Tuning a nanobody against holo-[acyl-carrier-protein] synthase

The starting design is a nanobody (VHH) that the model cannot place with any certainty on its target, the holo-[acyl-carrier-protein] synthase of Carboxydothermus. Nothing here is measured in a lab: every structure and every outcome is a computed prediction.

Target sequence: MYSSGIDIVDVLRIKKLHERFGERFLHKIYTKGELEYAFSTKEPYLRLAARFAAKEAAAKALGTGIGKVNFKDIEVVLGTDGPELIFHGYAAKIFQEKGFTGKSLSLSHEKKVAVAICVMWRD

Starting design: QVQLVESGGGLVQAGDSLRLSCAASGRVFNSGDLGWFRQAPGKERERVASIYPTIDLSDYADSVKGRFTISRDNAKRTLYLQMNTLKPEDTAVYYCAAKRYRGPAYWGQGTQVTVSS

A model of the two together, with the target as the first chain:
């Protein structure tokens, strides 16, 4: 038994949201670690868009969407084999309540868009 | 279907309230950031309020902050502007807009709000 979510994010949308809302946008959506990673390069908006897409994709796979699950409840970290998800708060609760035993994240991006897919499973 | 239709305008007295509505097609309602703009005679169109639903943030022009509230009803695909404590300076044609990040914005035809002193 598995569940999946996919999301596509326009990098320009993320750039415009940052320009519009500044720190309010960044601190509502991203963890400190995600911001440190994104802004360690000259092109932070690809990284920010990928994390946004990952959070949306994971929320879809959980079956909730973003709402009760906050953006920060879904954190993207870099593992040894690429990006991984860490769930906090309500996202962690729902993941456990649904009996999921594993999860996987894959990210891809081009100059204009980022794509994320999240797959979750239970036996 | 790319349509935005405003309603709820009219003539009111200073201090009154009005609520504007904007009916949108599903494609337009979900295509980008939603907002209200206004244009008084002889002036440039100015932003009044915007809502960014995926991130749950709203923004207001300084001249309306604390008096106007933007909101939406996803089931009805309707955007609202609650306008309280109206002033003669709020007299304008009010437009609903869906601003896309790529391509042209969608605009309604506008609804007149007139506030008499």
């Amino acid at each position: 038994m598995y569940s999946s979510g996919i999301d596509i994010v326009d990098v320009l949308r993320i750039k415009k949201l940052h320009e519009r809302f500044g720190e309010r946008f960044l601190h509502k959506i991203y963890t400190k670690g995600e911001l440190e990673y994104a802004f360690s390069t000259k092109e932070p908006y690809l990284r920010l868009a990928a994390r946004f897409a990952a959070k949306e994709a994971a929320a879809k796979a959980l079956g909730t969407g973003i709402g009760k699950v906050n953006f920060k409840d879904i954190e993207v970290v870099l593992g040894t084999d690429g990006p991984e998800l860490i769930f906090h708060g309500y996202a962690a609760k729902i993941f456990q309540e649904k009996g999921f035993t594993g999860k996987s994240l894959s990210l891809s991006h081009e100059k204009k868009v980022a794509v994320a897919i999240c797959v979750m499973w239970r036996d | 279907q790319v349509q935005l239709v405003e309603s709820g305008g009219g003539l009111v007295q200073a201090g009154d309230s009005l609520r504007l509505s904007c009916a949108a097609s599903g494609r337009v309602f979900n295509s980008g950031d939603l907002g209200w703009f206004r244009q008084a005679p002889g002036k440039e169109r100015e932003r009044v309020a915007s809502i960014y639903p995926t991130i749950d943030l709203s923004d207001y022009a300084d001249s309306v902050k604390g008096r106007f509230t933007i909101s939406r009803d996803n089931a009805k695909r309707t955007l609202y502007l609650q306008m309280n404590t109206l002033k003669p300076e709020d007299t304008a044609v009010y437009y609903c807009a869906a601003k896309r990040y790529r391509g042209p914005a969608y605009w309604g035809q506008g609804t007149q709000v007139t506030v008499s002193s």

Residues are numbered sequentially along each chain, not by an antibody scheme, and CDR1, CDR2 and CDR3 are the nanobody's binding loops. Each variant is made from the best design so far, called the incumbent, and is compared with it.

What happens when binder Tyr52, in CDR2, is mutated to Glu? With the starting pose unsettled, the tyrosine has no contacts that can be trusted.

Prediction: Computed binding goes up sharply, and this variant becomes the incumbent. The nanobody now takes a definite position, with Glu52 against target Leu17 and Phe21. A slimmer, flexible side chain may fit beside these helix residues better than an aromatic ring does.

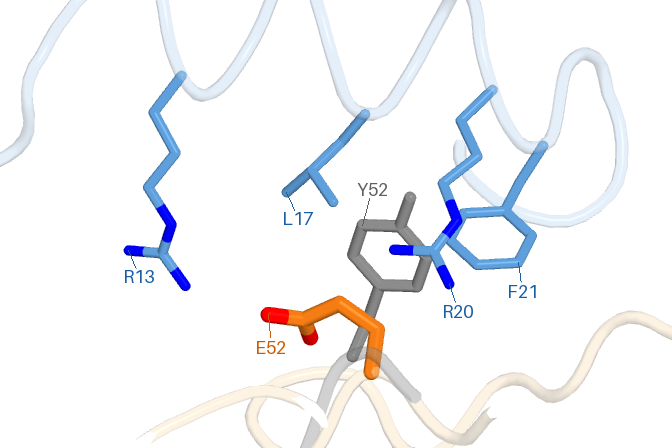
Tyr52 to Glu, with the old side chain in gray, the new one in orange, and target Arg13, Leu17, Arg20 and Phe21 in blue. Dashes in these pictures mark polar contacts in a single prediction; the text counts only contacts that most of the models share.

How does the design respond to Leu57 to Gln? This CDR2 leucine rests against target Phe21, Arg24, Phe25 and Lys28.

Prediction: The mutation is predicted to be strongly deleterious and is dropped. The model no longer finds a reliable placement. The two phenylalanines and the hydrocarbon stems of the arginine and lysine probably form a greasy niche that suits a polar amide poorly.

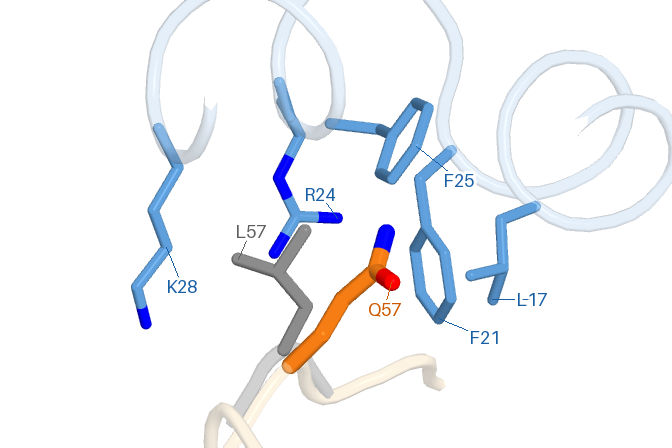
Leu57 to Gln, overlaid on the incumbent's pose, with target Leu17, Phe21, Arg24, Phe25 and Lys28.

What does Glu52 to Gln do? The mutation keeps the shape but removes the charge of the binder side chain that touches target Leu17 and Phe21.

Prediction: It is expected to enhance affinity, and Gln52 is carried forward. The glutamine touches the same two residues. Elsewhere, binder Asp56 gains a salt bridge to target Lys28, and binder Tyr101 meets target Asp10. Binder Thr54 loses its hydrogen bond to target Arg13, and binder Ile55 loses touch with target Phe71. A neutral amide is probably less costly to bury against hydrophobic residues than a carboxylate.

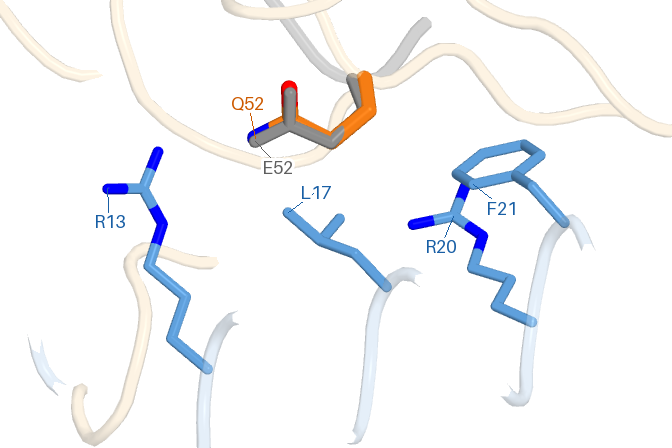
Glu52 to Gln beside target Arg13, Leu17, Arg20 and Phe21.

What follows from Leu57 to Ile? An isomer replaces the binder leucine that lies among target Phe21, Arg24, Phe25 and Lys28.

Prediction: Computed binding goes down steeply, so leucine stays. Isoleucine reaches the same residues, and binder Thr54 even gains a hydrogen bond to target Arg13 and contact with target Phe52. However, binder Asp59 loses both its salt bridge to target Arg20 and its contact with target Phe21. Branching closer to the backbone may shift the loop, which suggests that shape matters here as well as hydrophobicity.

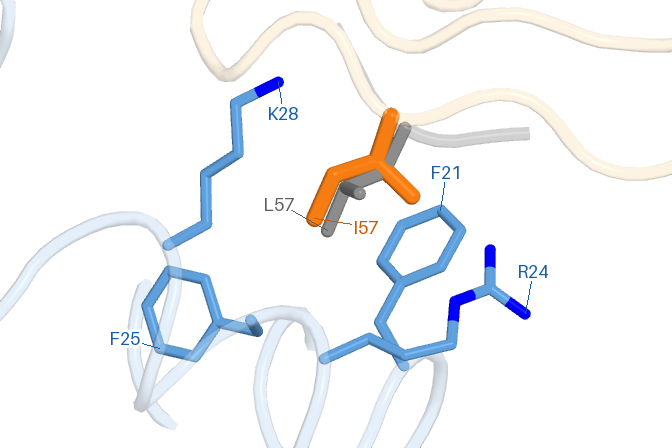
Leu57 to Ile among target Phe21, Arg24, Phe25 and Lys28.

How does Gln52 to Arg fare? It puts a long, positive side chain where the binder's glutamine meets target Leu17 and Phe21.

Prediction: This variant is far less likely to bind, by the model, and is set aside. No dependable pose remains. Arginine may be too long for the space, and its charge may be repelled by nearby target Arg13 and Arg20.

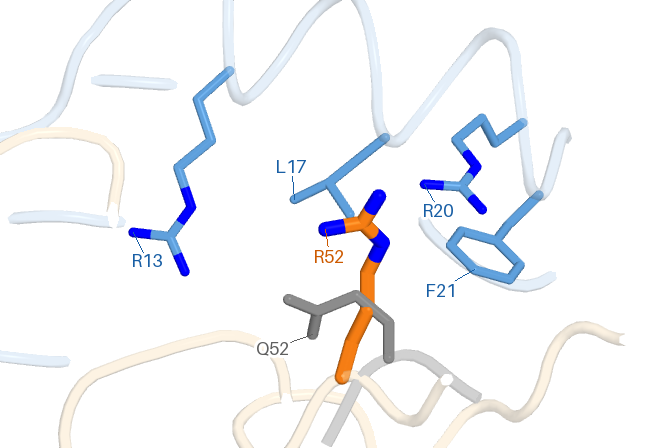
Gln52 to Arg, shown with target Arg13, Leu17, Arg20 and Phe21.

What is the effect of Ile55 to Asp? This CDR2 isoleucine contacts target Leu17, Phe21, Phe25, Ile29 and Phe52, and its backbone makes a hydrogen bond to target Lys28.

Prediction: The mutation is expected to reduce affinity greatly, and the incumbent stands. The nanobody's position becomes uncertain. The likely cause is that a short, charged group can neither fill this hydrophobic cluster nor make up for the water it would shed there.

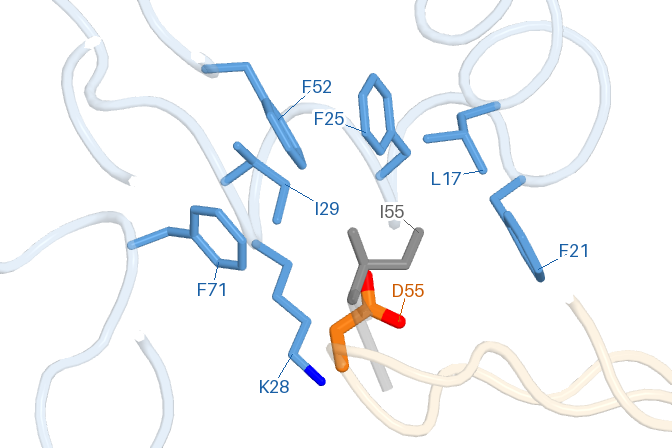
Ile55 to Asp, overlaid on the incumbent's pose, with target Leu17, Phe21, Phe25, Lys28, Ile29, Phe52 and Phe71.

What about Asp56 to Gly, at the next binder position? The aspartate holds target Lys28 through a salt bridge and a backbone hydrogen bond.

Prediction: Computed binding goes down, and Asp56 is retained. Glycine only grazes the lysine, although binder Thr54 picks up a hydrogen bond to target Arg13 and contact with target Phe52. Those gains apparently do not repay the lost bonds to Lys28, and glycine may also loosen the loop.

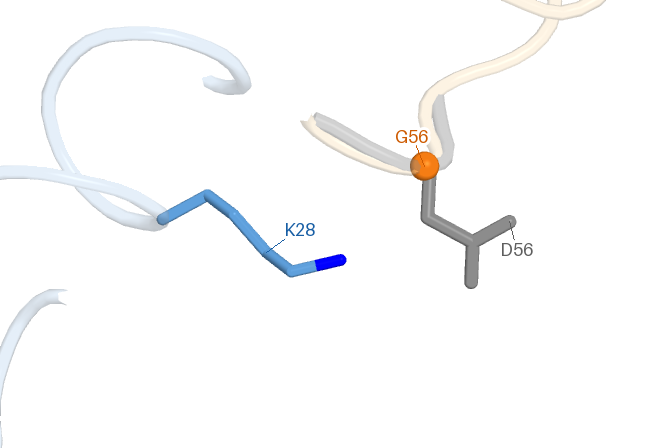
Asp56 to Gly next to target Lys28.

What does Tyr101 to Phe do in CDR3? The tyrosine lies against target Asp10 and Arg13 and forms a hydrogen bond to the backbone of Arg13.

Prediction: The mutation is predicted to be beneficial and joins the incumbent. The hydrogen bond is gone, but Phe101 keeps both neighbours and also reaches target Leu12 and Lys16. Without a hydroxyl to satisfy, the ring may be free to settle more fully against the helix.

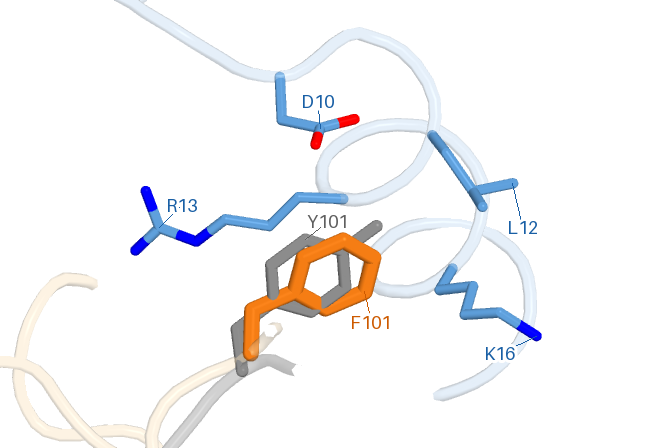
Tyr101 to Phe with target Asp10, Leu12, Arg13 and Lys16.

How does Pro53 to Ala turn out? This CDR2 proline has no consistent contact with the target.

Prediction: The variant is more likely to bind, by the model, and becomes the incumbent. Alanine makes no lasting contact either, so the contacts do not explain the gain. One possibility is that removing proline's backbone constraint helps the neighbouring residues seat themselves.

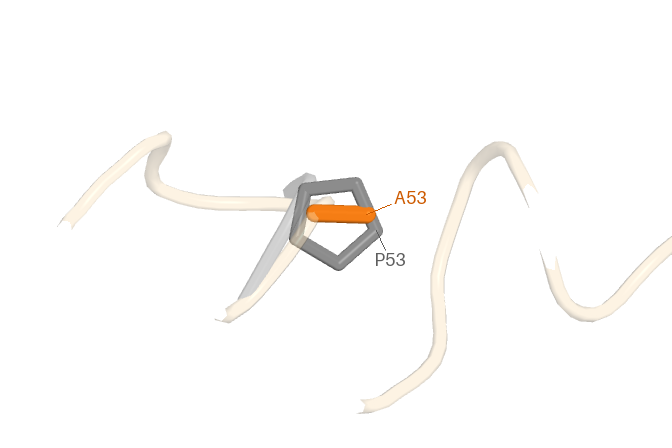
Pro53 to Ala, with no target residue near enough to be drawn.

What comes of Ser50 to Ile? The serine, in CDR2, makes a hydrogen bond to target Arg20.

Prediction: The change is expected to reduce affinity and is not kept. Isoleucine leans on Arg20 without the hydrogen bond. Binder Asp59 loses its salt bridge to that arginine and its contact with target Phe21, while binder Phe101 loses target Lys16. The larger side chain probably disturbs the polar network around Arg20.

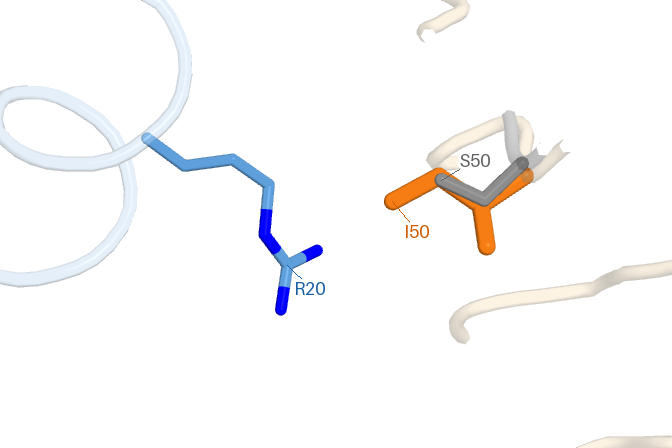
Ser50 to Ile beside target Arg20.

What happens with Asp59 to Ser? This CDR2 aspartate forms a salt bridge with target Arg20 and touches target Phe21.

Prediction: The mutation is predicted to be deleterious, so Asp59 stays. Serine makes only faint contact with either residue, and binder Phe101 parts from target Lys16. Serine seems to lack both the reach and the charge needed to hold the arginine.

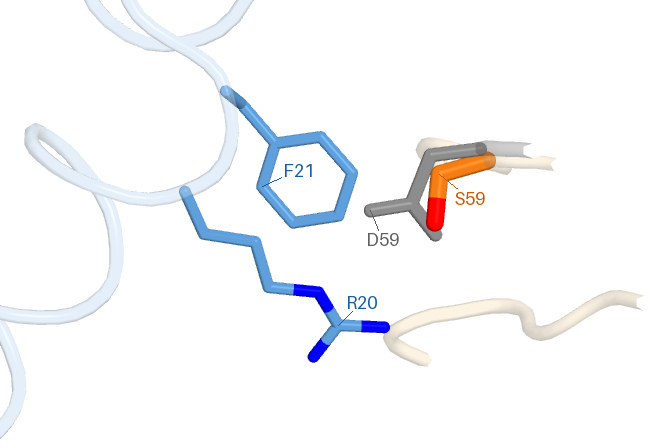
Asp59 to Ser with target Arg20 and Phe21.

How does Gln52 to Trp compare with the incumbent? A large aromatic group replaces the binder amide that sits against target Leu17 and Phe21.

Prediction: Computed binding goes down by a wide margin, and Gln52 remains. Tryptophan touches the same pair, but the salt bridge from binder Asp56 to target Lys28 is lost. Its bulk may push the loop out of place. Together with tyrosine and arginine, it points to a site with room for only a medium-sized side chain.

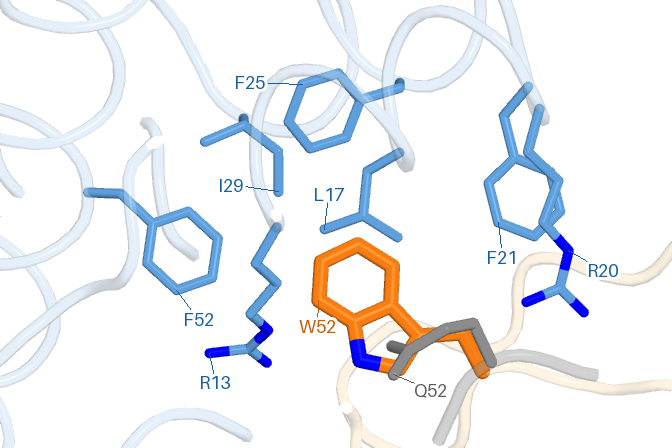
Binder Gln52 to Trp, with target Arg13, Leu17, Arg20, Phe21, Phe25, Ile29 and Phe52.

What is the result of Leu57 to Arg? The binder leucine's neighbours are still target Phe21, Arg24, Phe25 and Lys28.

Prediction: By the model, this variant is much less likely to bind, and it is discarded. It has no well-defined position on the target. Arginine would bring a positive charge into a hydrophobic niche flanked by target Arg24 and Lys28, probably adding repulsion to a poor fit.

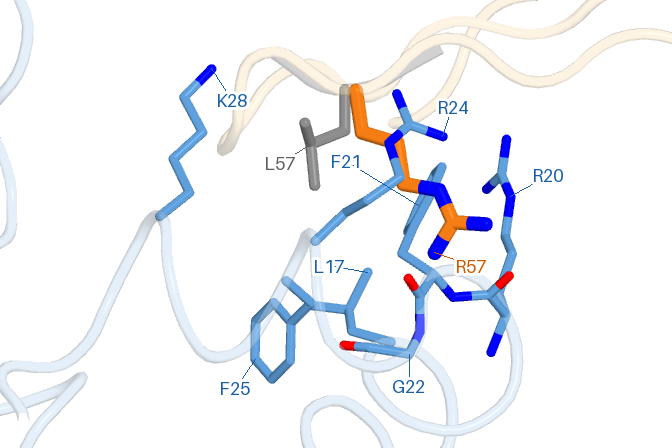
Leu57 to Arg, overlaid on the incumbent's pose, with target residues including Arg20, Phe21, Arg24, Phe25 and Lys28.

What does Phe101 to Val do? The CDR3 ring spans target Asp10, Leu12, Arg13 and Lys16.

Prediction: It is expected to reduce affinity, and the incumbent keeps Phe101. Valine has no persistent contact with the target. Salt bridges also disappear between binder Arg102 and target Asp10, and between binder Asp56 and target Lys28. Valine is probably too short to reach this surface, and the ring may help to position Arg102 as well.

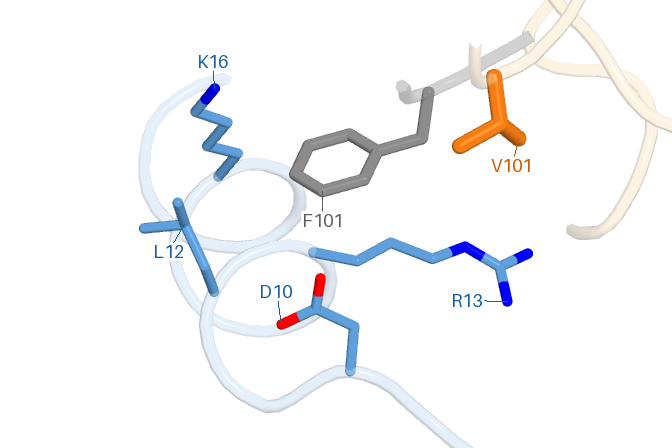
Phe101 to Val with target Asp10, Leu12, Arg13 and Lys16.

How does the design take Leu57 to Tyr? An aromatic ring replaces the binder leucine that contacts target Phe21, Arg24, Phe25 and Lys28.

Prediction: The mutation is predicted to be highly deleterious and is rejected. The model cannot settle on a pose. Although aromatic rings often pair well with phenylalanines, tyrosine is probably too long and rigid for a niche that fits leucine.

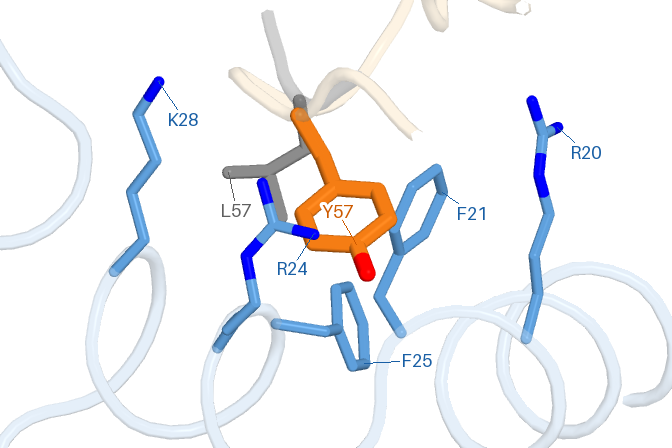
Leu57 to Tyr, overlaid on the incumbent's pose, with target Arg20, Phe21, Arg24, Phe25 and Lys28.

What follows from Ser50 to Asp? A negative charge replaces the binder hydroxyl that is hydrogen-bonded to target Arg20.

Prediction: Computed binding goes down, so serine stays. Asp50 does form a salt bridge with Arg20, but binder Asp59 loses its own. The two carboxylates probably compete for one arginine and repel each other, so the new bridge only displaces an existing one.

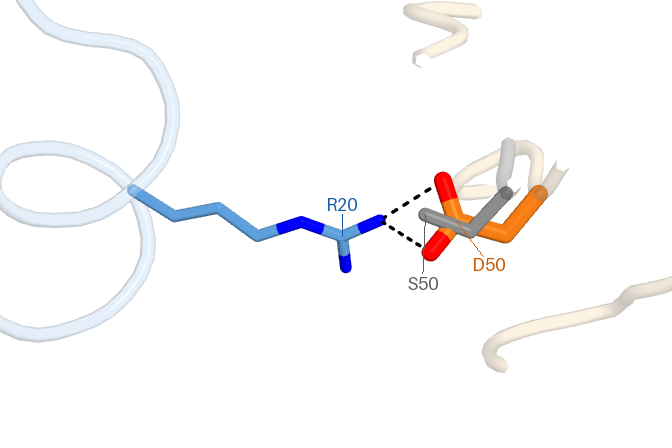
Ser50 to Asp beside target Arg20.

The best design overall carries Tyr52 to Gln (by way of Glu), Pro53 to Ala and Tyr101 to Phe. By the model, it is far more likely to bind than the starting design, and its interface is predicted with confidence.

Final design: QVQLVESGGGLVQAGDSLRLSCAASGRVFNSGDLGWFRQAPGKERERVASIQATIDLSDYADSVKGRFTISRDNAKRTLYLQMNTLKPEDTAVYYCAAKRFRGPAYWGQGTQVTVSS

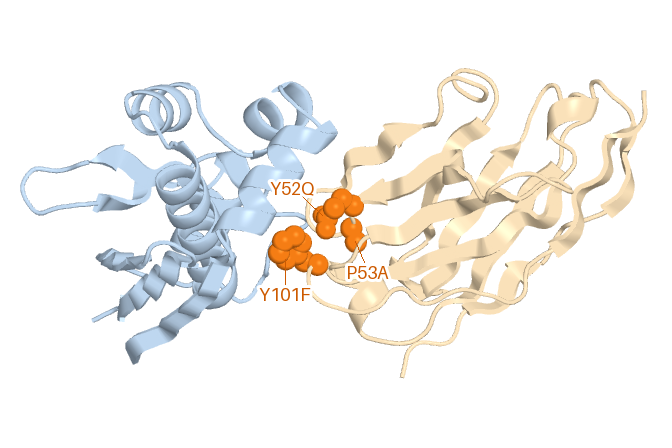
The whole final complex, with the target in pale blue, the binder in pale orange, and the side chains that differ from the start as orange spheres.

The predictions favor a binder that covers the hydrophobic patch on this target's helices and pairs with the positive residues around it. CDR2 supplies the core. Binder Ile55 sits among target Leu17, Phe21, Phe25, Ile29, Phe52 and Phe71, a setting that suits a hydrophobic side chain. At binder position 57, leucine is strongly preferred to every replacement tried, even isoleucine. Binder position 52 does best with medium-sized, neutral glutamine, and position 53 does better with alanine than with proline.

Around that core, the modelled interface is largely polar. Target Arg20 forms salt bridges with binder Asp33 in CDR1 and Asp59, and a hydrogen bond with the small, uncharged binder Ser50. Target Lys28 pairs with binder Asp56. In CDR3, phenylalanine is favored at position 101, where it covers target Asp10, Leu12, Arg13 and Lys16. Binder Thr54 bonds to target Arg13, the backbone of binder Ser58 to target Arg24, and binder Arg102 to target Asp10, though these residues and Asp33 are untested by mutation.

On the binder, the predictions argue against a charge at 55 or 57, a change of shape at 57, a large side chain at 52 and a small one at 101. They also disfavor removing the aspartates at 56 and 59, or crowding target Arg20 with extra bulk or another negative charge at binder position 50.